# Antibody Fv variants against Streptococcus sigma-70 region 2

Target, sigma-70 region 2 from Streptococcus: MSANRDDYYKKEYERIVNRFIWNISIYGSMSDCYDACYQEAVDEIEKLYEKAYGSEDITSGLRNWALNTIKRYYLMNKKKVSEWVS

Starting Fv: VH: QVQLQQSGPRLVRPSQTLSLTCAISGDSVSNTNVVWSWIRQSPSRGLEWLGRTHYGSGWHNDYAVSVKSRITVNPDTSRNQFTLQLNSVTPEDTALYYCARVPLYGKDTPEPFDYWGQGTLVTVSS VL: QSALTQPASVSGSPGQSITISCTGTSSDGALLLVLSWYQQHPDKAPKVLLYELSERASGVSSRFSGSKSGNTASLTISGLQAEDQADYHCSSVAGVNGFVFGGGTKLTVL

Computed backbone of the complex, before any changes:
Amino acid sequence: MSANRDDYYKKEYERIVNRFIWNISIYGSMSDCYDACYQEAVDEIEKLYEKAYGSEDITSGLRNWALNTIKRYYLMNKKKVSEWVS
Amino acid sequence: QVQLQQSGPRLVRPSQTLSLTCAISGDSVSNTNVVWSWIRQSPSRGLEWLGRTHYGSGWHNDYAVSVKSRITVNPDTSRNQFTLQLNSVTPEDTALYYCARVPLYGKDTPEPFDYWGQGTLVTVSS
Amino acid sequence: QSALTQPASVSGSPGQSITISCTGTSSDGALLLVLSWYQQHPDKAPKVLLYELSERASGVSSRFSGSKSGNTASLTISGLQAEDQADYHCSSVAGVNGFVFGGGTKLTVL
Repeated sequence: MSANRDDYYKKEYERIVNRFIWNISIYGSMSDCYDACYQEAVDEIEKLYEKAYGSEDITSGLRNWALNTIKRYYLMNKKKVSEWVS
Repeated sequence: QVQLQQSGPRLVRPSQTLSLTCAISGDSVSNTNVVWSWIRQSPSRGLEWLGRTHYGSGWHNDYAVSVKSRITVNPDTSRNQFTLQLNSVTPEDTALYYCARVPLYGKDTPEPFDYWGQGTLVTVSS
Repeated sequence: QSALTQPASVSGSPGQSITISCTGTSSDGALLLVLSWYQQHPDKAPKVLLYELSERASGVSSRFSGSKSGNTASLTISGLQAEDQADYHCSSVAGVNGFVFGGGTKLTVL
């Protein structure tokens, strides 16, 4: 198992999470873009997991972390966006 | 090359409205890939984000909680600029005010707060 | 109230390495992944050094590096030089409604 390959996937999962967190923070009160950003991040994570064939033990942990992280931010910010709009 | 040029008065009386303008060259205030922000800096509070305007499916504005009741940020596409209005100022609003550009995160990883205006020191004093 | 805590000052001698910390107030280490660092010389606007925690901005020396451990991000400057004397600010997002900056750190060289 190559340390460079594991580091590559770690960086890629983190990049997907970074993009989601940054973009929903920018979109703030634009709630209709919010669900689309979340679904796109989920789809990118699952596609990256599919590409990681042969390294599933490490990438399964990274996938779960990424999915849980974006879900937590999605739910927290969905509540705040609802309070902001209403 | 993007440049942000600030203008506005440097002395404002308490209870009046602070108004500043940020003129943009080399980009458009309606660029859907960026957000236009106001930030201020004081010795006691450091850097403080105040608010932003963004053109997406329309104009969207968001403001920091600490100033939300007093602040307005207005884009002006005909002059390619955006303004800050802060109502009912007190001496605690004395600060160095900056405008800045914040790119959206896309496939490329753009640098945040990549262009800043030159700064405008506004003193609120009677 | 800043959600990012920095030391007020740090100092070092030319050639040494120094580290400036930036600590979040929550257990949410994911906000540190989008953390950026800015250098500000006197009478100048801040200039981005690092973004996404550890990515160097265009033209920034490899002497500047970023990392995190737990809820604390760190800016490390190796081979300290006189021109590194400046204020340093960390920044991240405040959920859906904006940006937050640390209180700033004054670096003195000598």

The site is mostly helical. It centers on target W22, S25 and I26, continues into the G28–M30 loop, and takes in W65, Y73, K80 and W84. Binder residues are marked HC (heavy chain) or LC (light chain) and numbered sequentially along each chain; unmarked residues are the target's. All structures and effects come from comparing predicted interfaces, and none is measured. Each step starts from the baseline, the best design so far.

## Step 1: LC D28V

LC D28, in CDR-L1, forms a salt bridge with target R72. After the change to valine, the predicted interface is plausibly as stable as before. Valine makes no lasting contact, which suggests the bridge adds little. The baseline stays.

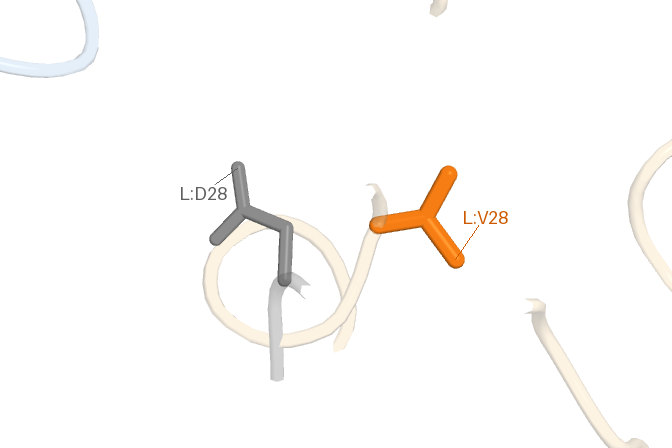
LC D28V, with the old binder overlaid on the new pose, the old side chain gray and the new orange; target residues, otherwise blue, are too distant to draw. Only one of the repeated predictions is pictured each time, with dashes for its possible hydrogen bonds; the text counts only contacts that most of the models share.

## Step 2: LC D28T

Threonine, small and polar, replaces the same aspartate that pairs with R72. Modeling suggests that the binder retains its affinity, and the baseline stands. Threonine also finds no steady partner. The salt bridge may be dispensable because water competes well for both charges.

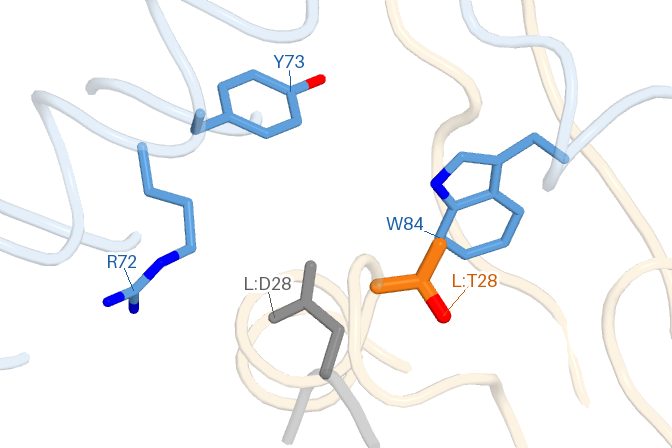
LC D28T with target R72, Y73 and W84.

## Step 3: HC R52V and HC G106D

HC R52, in CDR-H2, hydrogen-bonds to the backbone of S25 and I26 and rests against I26, while HC G106, in CDR-H3, grazes R19. The double variant is expected to bind about as well as the baseline and is not kept. Neither new residue holds a contact. The arginine's bonds may be worth less than they appear, or the two changes may offset each other.

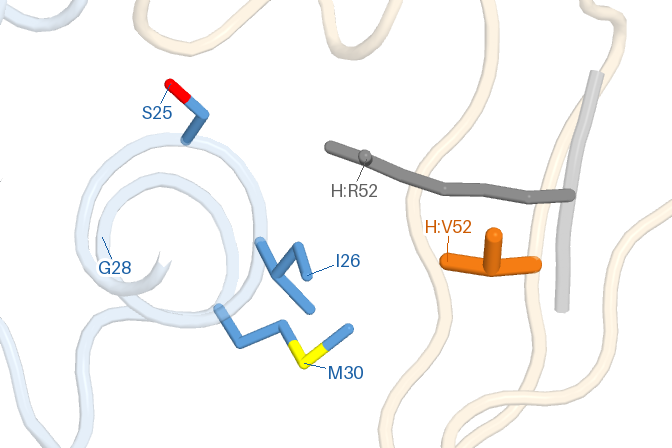
HC R52V with target S25, I26, G28 and M30.

## Step 4: LC A94L

LC A94, in CDR-L3, just reaches K80. With leucine in place, the binder is predicted to match the baseline, so alanine stays. Leucine touches K80 just as lightly, and HC D62 loses its hydrogen bond to S29. The added bulk apparently finds nothing to fill.

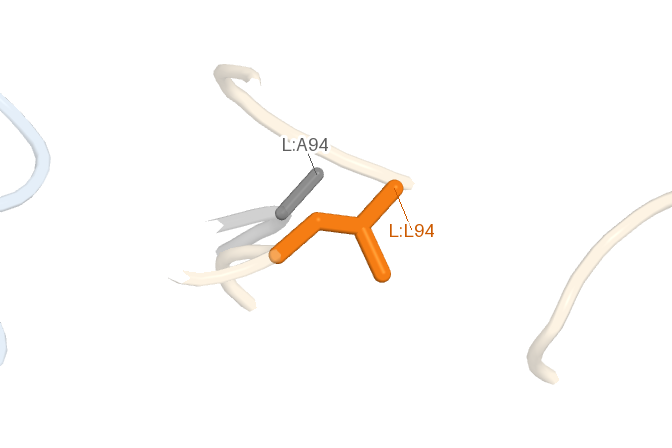
LC A94L, with no target residue near enough to show.

## Step 5: HC P112R

HC P112, in CDR-H3, lies against W22. After the change to arginine, the binder is expected to bind as before, and the baseline keeps proline. Arginine only skims W22, but several other binder residues surround that ring and may make this contact expendable.

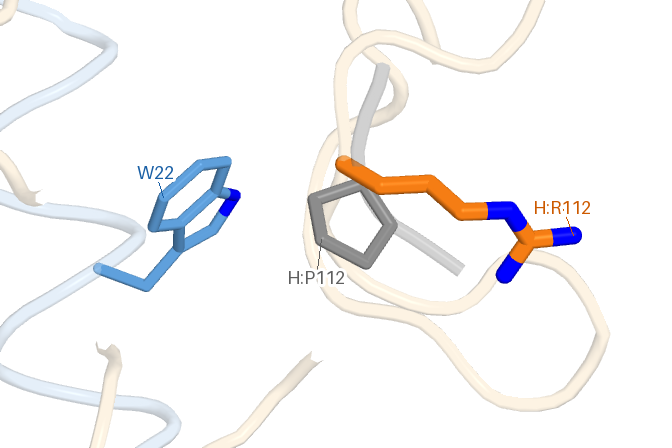
HC P112R with target W22.

## Step 6: LC L53V and LC E55K

LC L53 and LC E55 sit in CDR-L2, neither in steady contact with the target. With both changed, the modeled interface is plausibly more stable, and the pair enters the baseline. The new residues make no steady contact either, so direct interactions do not explain the gain. Altered charge or loop shape could contribute, and neither change can be credited alone.

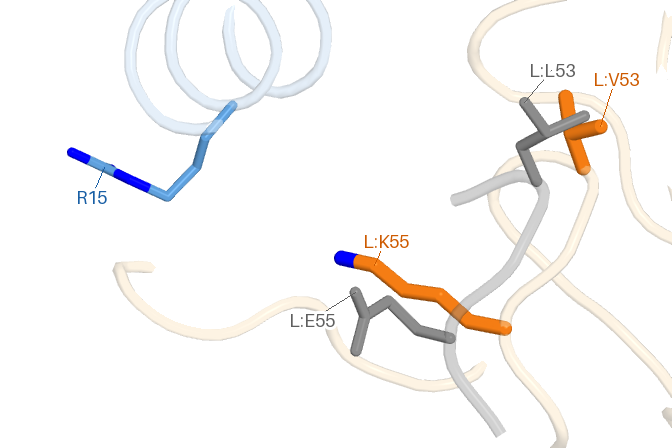
LC L53V and LC E55K with target R15.

## Step 7: LC L31T

LC L31, in CDR-L1, touches Y73 in the starting design but has no steady contact in the current baseline. Modeling suggests that the binder gains affinity with threonine, which is carried forward. LC T31 sits against Y73, and LC V96 picks up N77. The shorter side chain may let the light chain settle better on this helix.

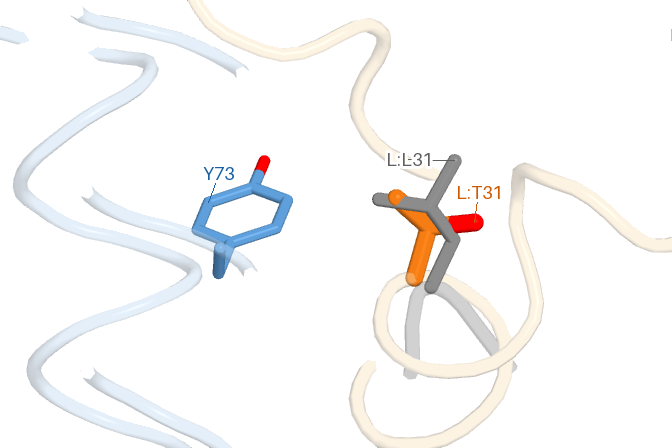
LC L31T with target Y73.

## Step 8: HC L104M

HC L104, in CDR-H3, rests on I26. The methionine variant is predicted to bind less avidly than the baseline and is dropped. Methionine reaches both I26 and Y27, but LC V34 loses its contact with W22 and LC E52 its hydrogen bond to N18. The longer reach may come at the expense of the light chain's fit.

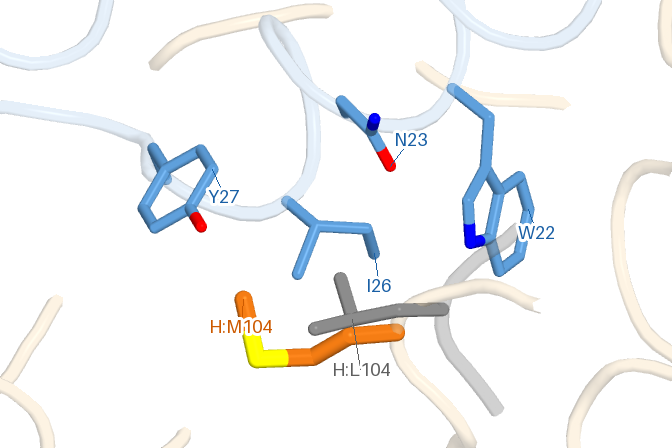
HC L104M with target W22, N23, I26 and Y27.

## Step 9: HC Y105F and LC G95S

HC Y105, in CDR-H3, lies across N18, R19 and W22, and its backbone hydrogen-bonds to N23. LC G95, in CDR-L3, makes a backbone hydrogen bond to Y73. With both changes in place, the binder is predicted to underperform the baseline, and neither is kept.

Both backbone bonds survive. Phenylalanine keeps R19 and W22 but loses N18, while serine adds contact with K80. The cost could come from removing the tyrosine hydroxyl, replacing the flexible glycine, or both.

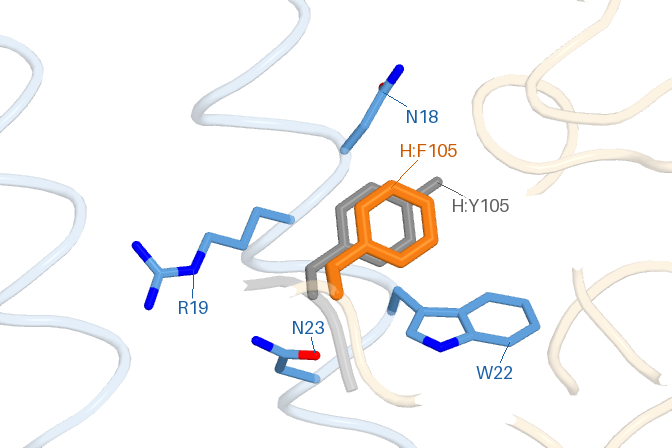
HC Y105F with target N18, R19, W22 and N23.

## Step 10: HC Y105D

Aspartate replaces the same tyrosine that spans N18, R19 and W22. After this change the binder is predicted to bind far more loosely, so tyrosine stays. Aspartate merely brushes R19 and N23. Target W22 loses its hydrogen bond with the HC P103 backbone and its contact with LC V34, although HC T109 and HC P110 now meet it. A short, charged side chain probably cannot replace the broad ring that covers this helix.

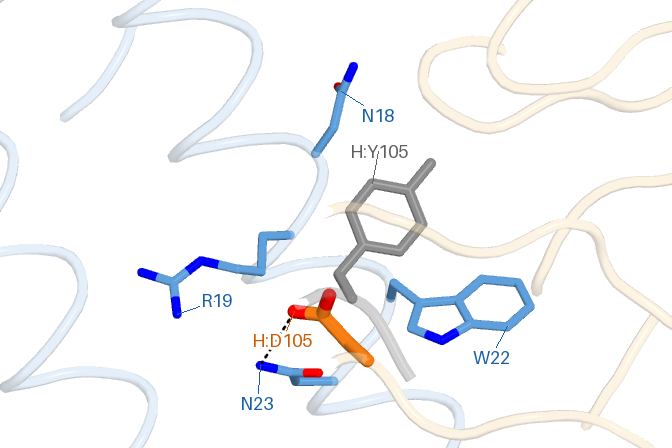
HC Y105D with target N18, R19, W22 and N23.

## Step 11: HC G56R

HC G56, in CDR-H2, has no lasting contact with the target. With arginine there, the predicted interface is plausibly far more stable, and this variant becomes the baseline.

Arginine lies against Y27 and M30, and HC H54 also meets Y27. In the framework, the HC Y63 backbone hydrogen-bonds to W84, and HC K68 bonds to the W84 backbone. HC Y105 gives up N18, and LC V96 gives up N77. Arginine forms no salt bridge, so the benefit probably comes from its long side chain covering nonpolar surface, together with the new contacts elsewhere.

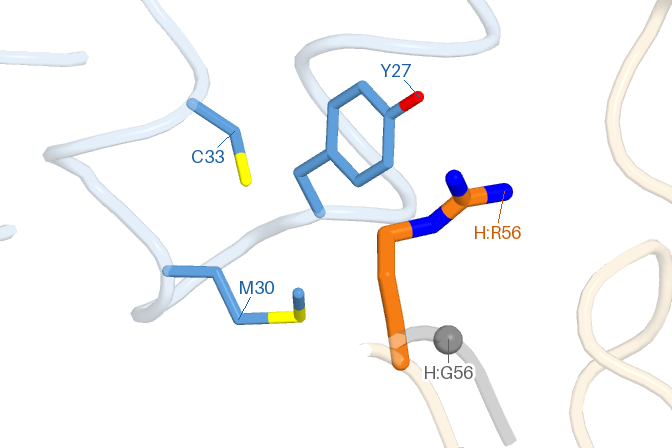
HC G56R with target Y27, M30 and C33.

## Step 12: LC G95N

In this baseline, LC G95 lightly touches S25, G28, Y73 and N77. Modeling suggests a large loss of affinity with asparagine, and glycine stays. Asparagine only grazes Y73, M76 and N77. HC R56 gains a hydrogen bond to Y27 and HC Y105 regains N18, but HC H54 leaves Y27 and both framework bonds to W84 disappear. A side chain in this confined spot may shift the whole Fv.

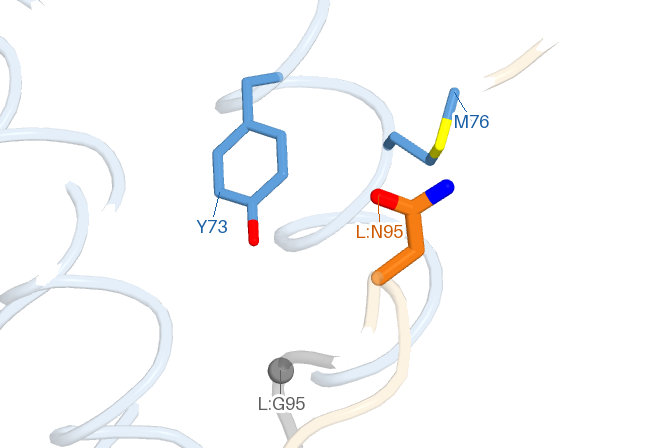
LC G95N with target Y73 and M76, the old binder overlaid on the new pose.

## Step 13: LC F99Y

LC F99, in CDR-L3, presses against W22 and I26. The tyrosine variant is expected to bind much less avidly than the baseline and is set aside. The ring keeps both partners, and HC R56 and HC Y105 make the same gains as in step 12. However, HC Y63 loses its bond to W84, HC L104 leaves N23, and LC V96 leaves S29. The added hydroxyl probably fits poorly in this hydrophobic center, where burying a polar group is costly.

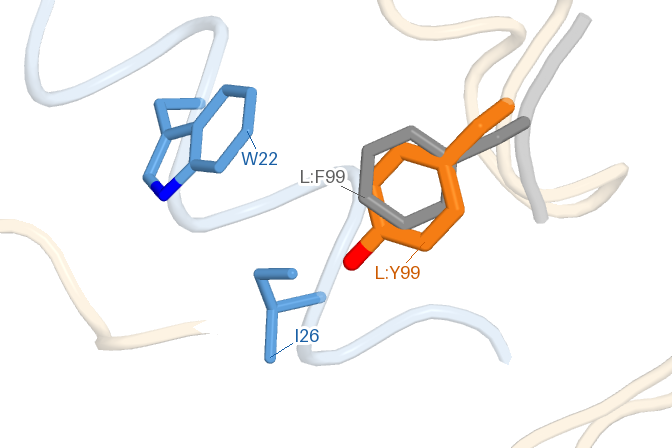
LC F99Y with target W22 and I26.

## Step 14: LC G95R

Arginine replaces the glycine that skims S25, G28, Y73 and N77. With it in place, the binder is expected to fall far short of the baseline, which stands. Arginine rests on M76 but brings its positive charge close to K80. HC R56 bonds to Y27 and LC A30 meets Y73, while HC R52 loses its bond to S25, HC H54 its contact with Y27, and HC Y63 its bond to W84. Repulsion may contribute, but neutral asparagine also fares badly, so crowding or lost backbone freedom is the likelier shared cause.

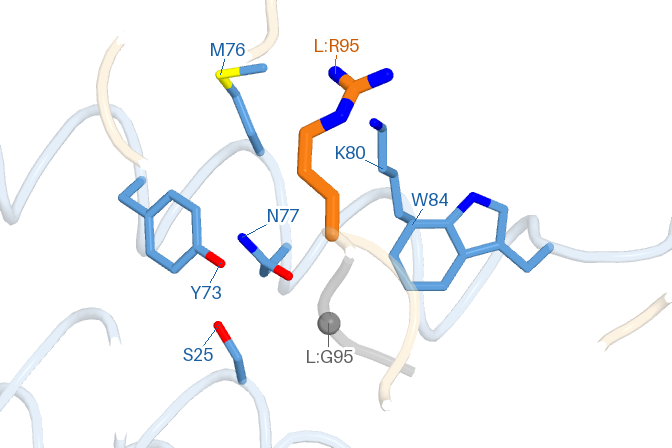
LC G95R with target S25, Y73, M76, N77, K80 and W84.

## Step 15: HC H60W and HC L104E

HC H60, in CDR-H2, touches M30, and HC L104 now contacts N23, I26 and Y27. After both changes, the binder is predicted to bind as before, and neither is adopted. Tryptophan covers S29 and M30, whereas glutamate only brushes W22 and Y27. The LC A94 backbone gains a hydrogen bond to K80, and HC H54 loses Y27. A gain from tryptophan could mask a loss from glutamate, but neither is tested alone.

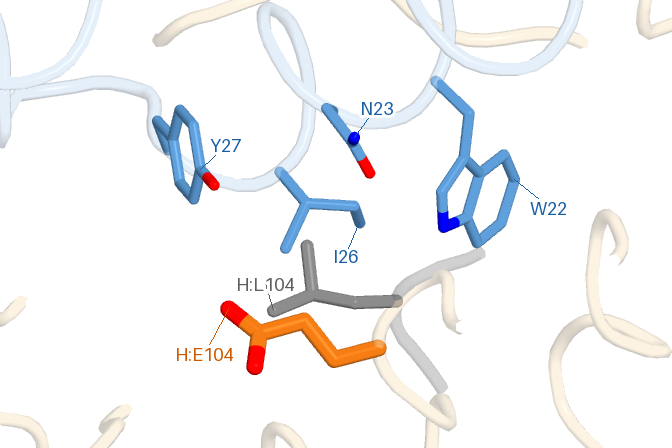
HC L104E with target W22, N23, I26 and Y27.

## The design with LC L53V, LC E55K, LC L31T and HC G56R

The best design is the baseline from step 11, which is predicted to bind far more tightly than the starting Fv and has a confidently modeled interface.

Final Fv: VH: QVQLQQSGPRLVRPSQTLSLTCAISGDSVSNTNVVWSWIRQSPSRGLEWLGRTHYRSGWHNDYAVSVKSRITVNPDTSRNQFTLQLNSVTPEDTALYYCARVPLYGKDTPEPFDYWGQGTLVTVSS VL: QSALTQPASVSGSPGQSITISCTGTSSDGATLLVLSWYQQHPDKAPKVLLYEVSKRASGVSSRFSGSKSGNTASLTISGLQAEDQADYHCSSVAGVNGFVFGGGTKLTVL

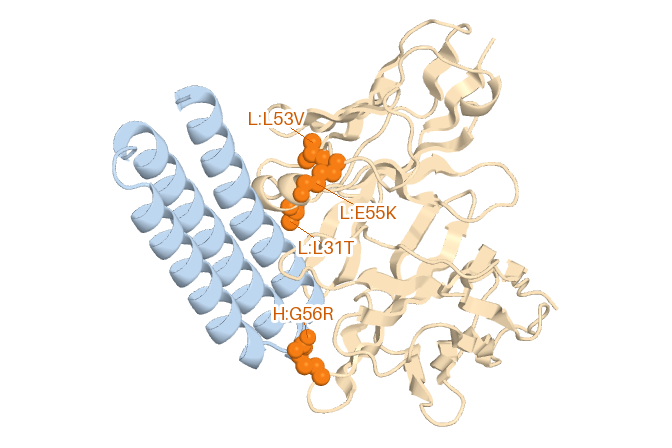
The whole final complex, with the target pale blue, the binder pale orange and side chains that differ from the start as orange spheres.

## What this target wants

The predictions favor hydrophobic and aromatic side chains around target W22 and I26, supplied by LC F99 and HC Y105 along with HC V35, HC V102, HC L104, LC V34 and LC V93. They also favor a long side chain at HC 56, where arginine covers Y27 and M30 and is accompanied by framework hydrogen bonds to W84. On the light chain, they prefer a small threonine at LC 31 against Y73, glycine at LC 95, and the LC V53 and LC K55 pair, whose benefit remains unexplained.

They argue most strongly against larger residues at LC 95, a ring hydroxyl at LC 99 and aspartate at HC 105, and also against methionine at HC 104. The salt bridge to R72 appears optional, and LC 94 and HC 112 tolerate the changes tried. A new local contact can coincide with losses elsewhere, so the predictions favor changes that suit the fit of both chains at once.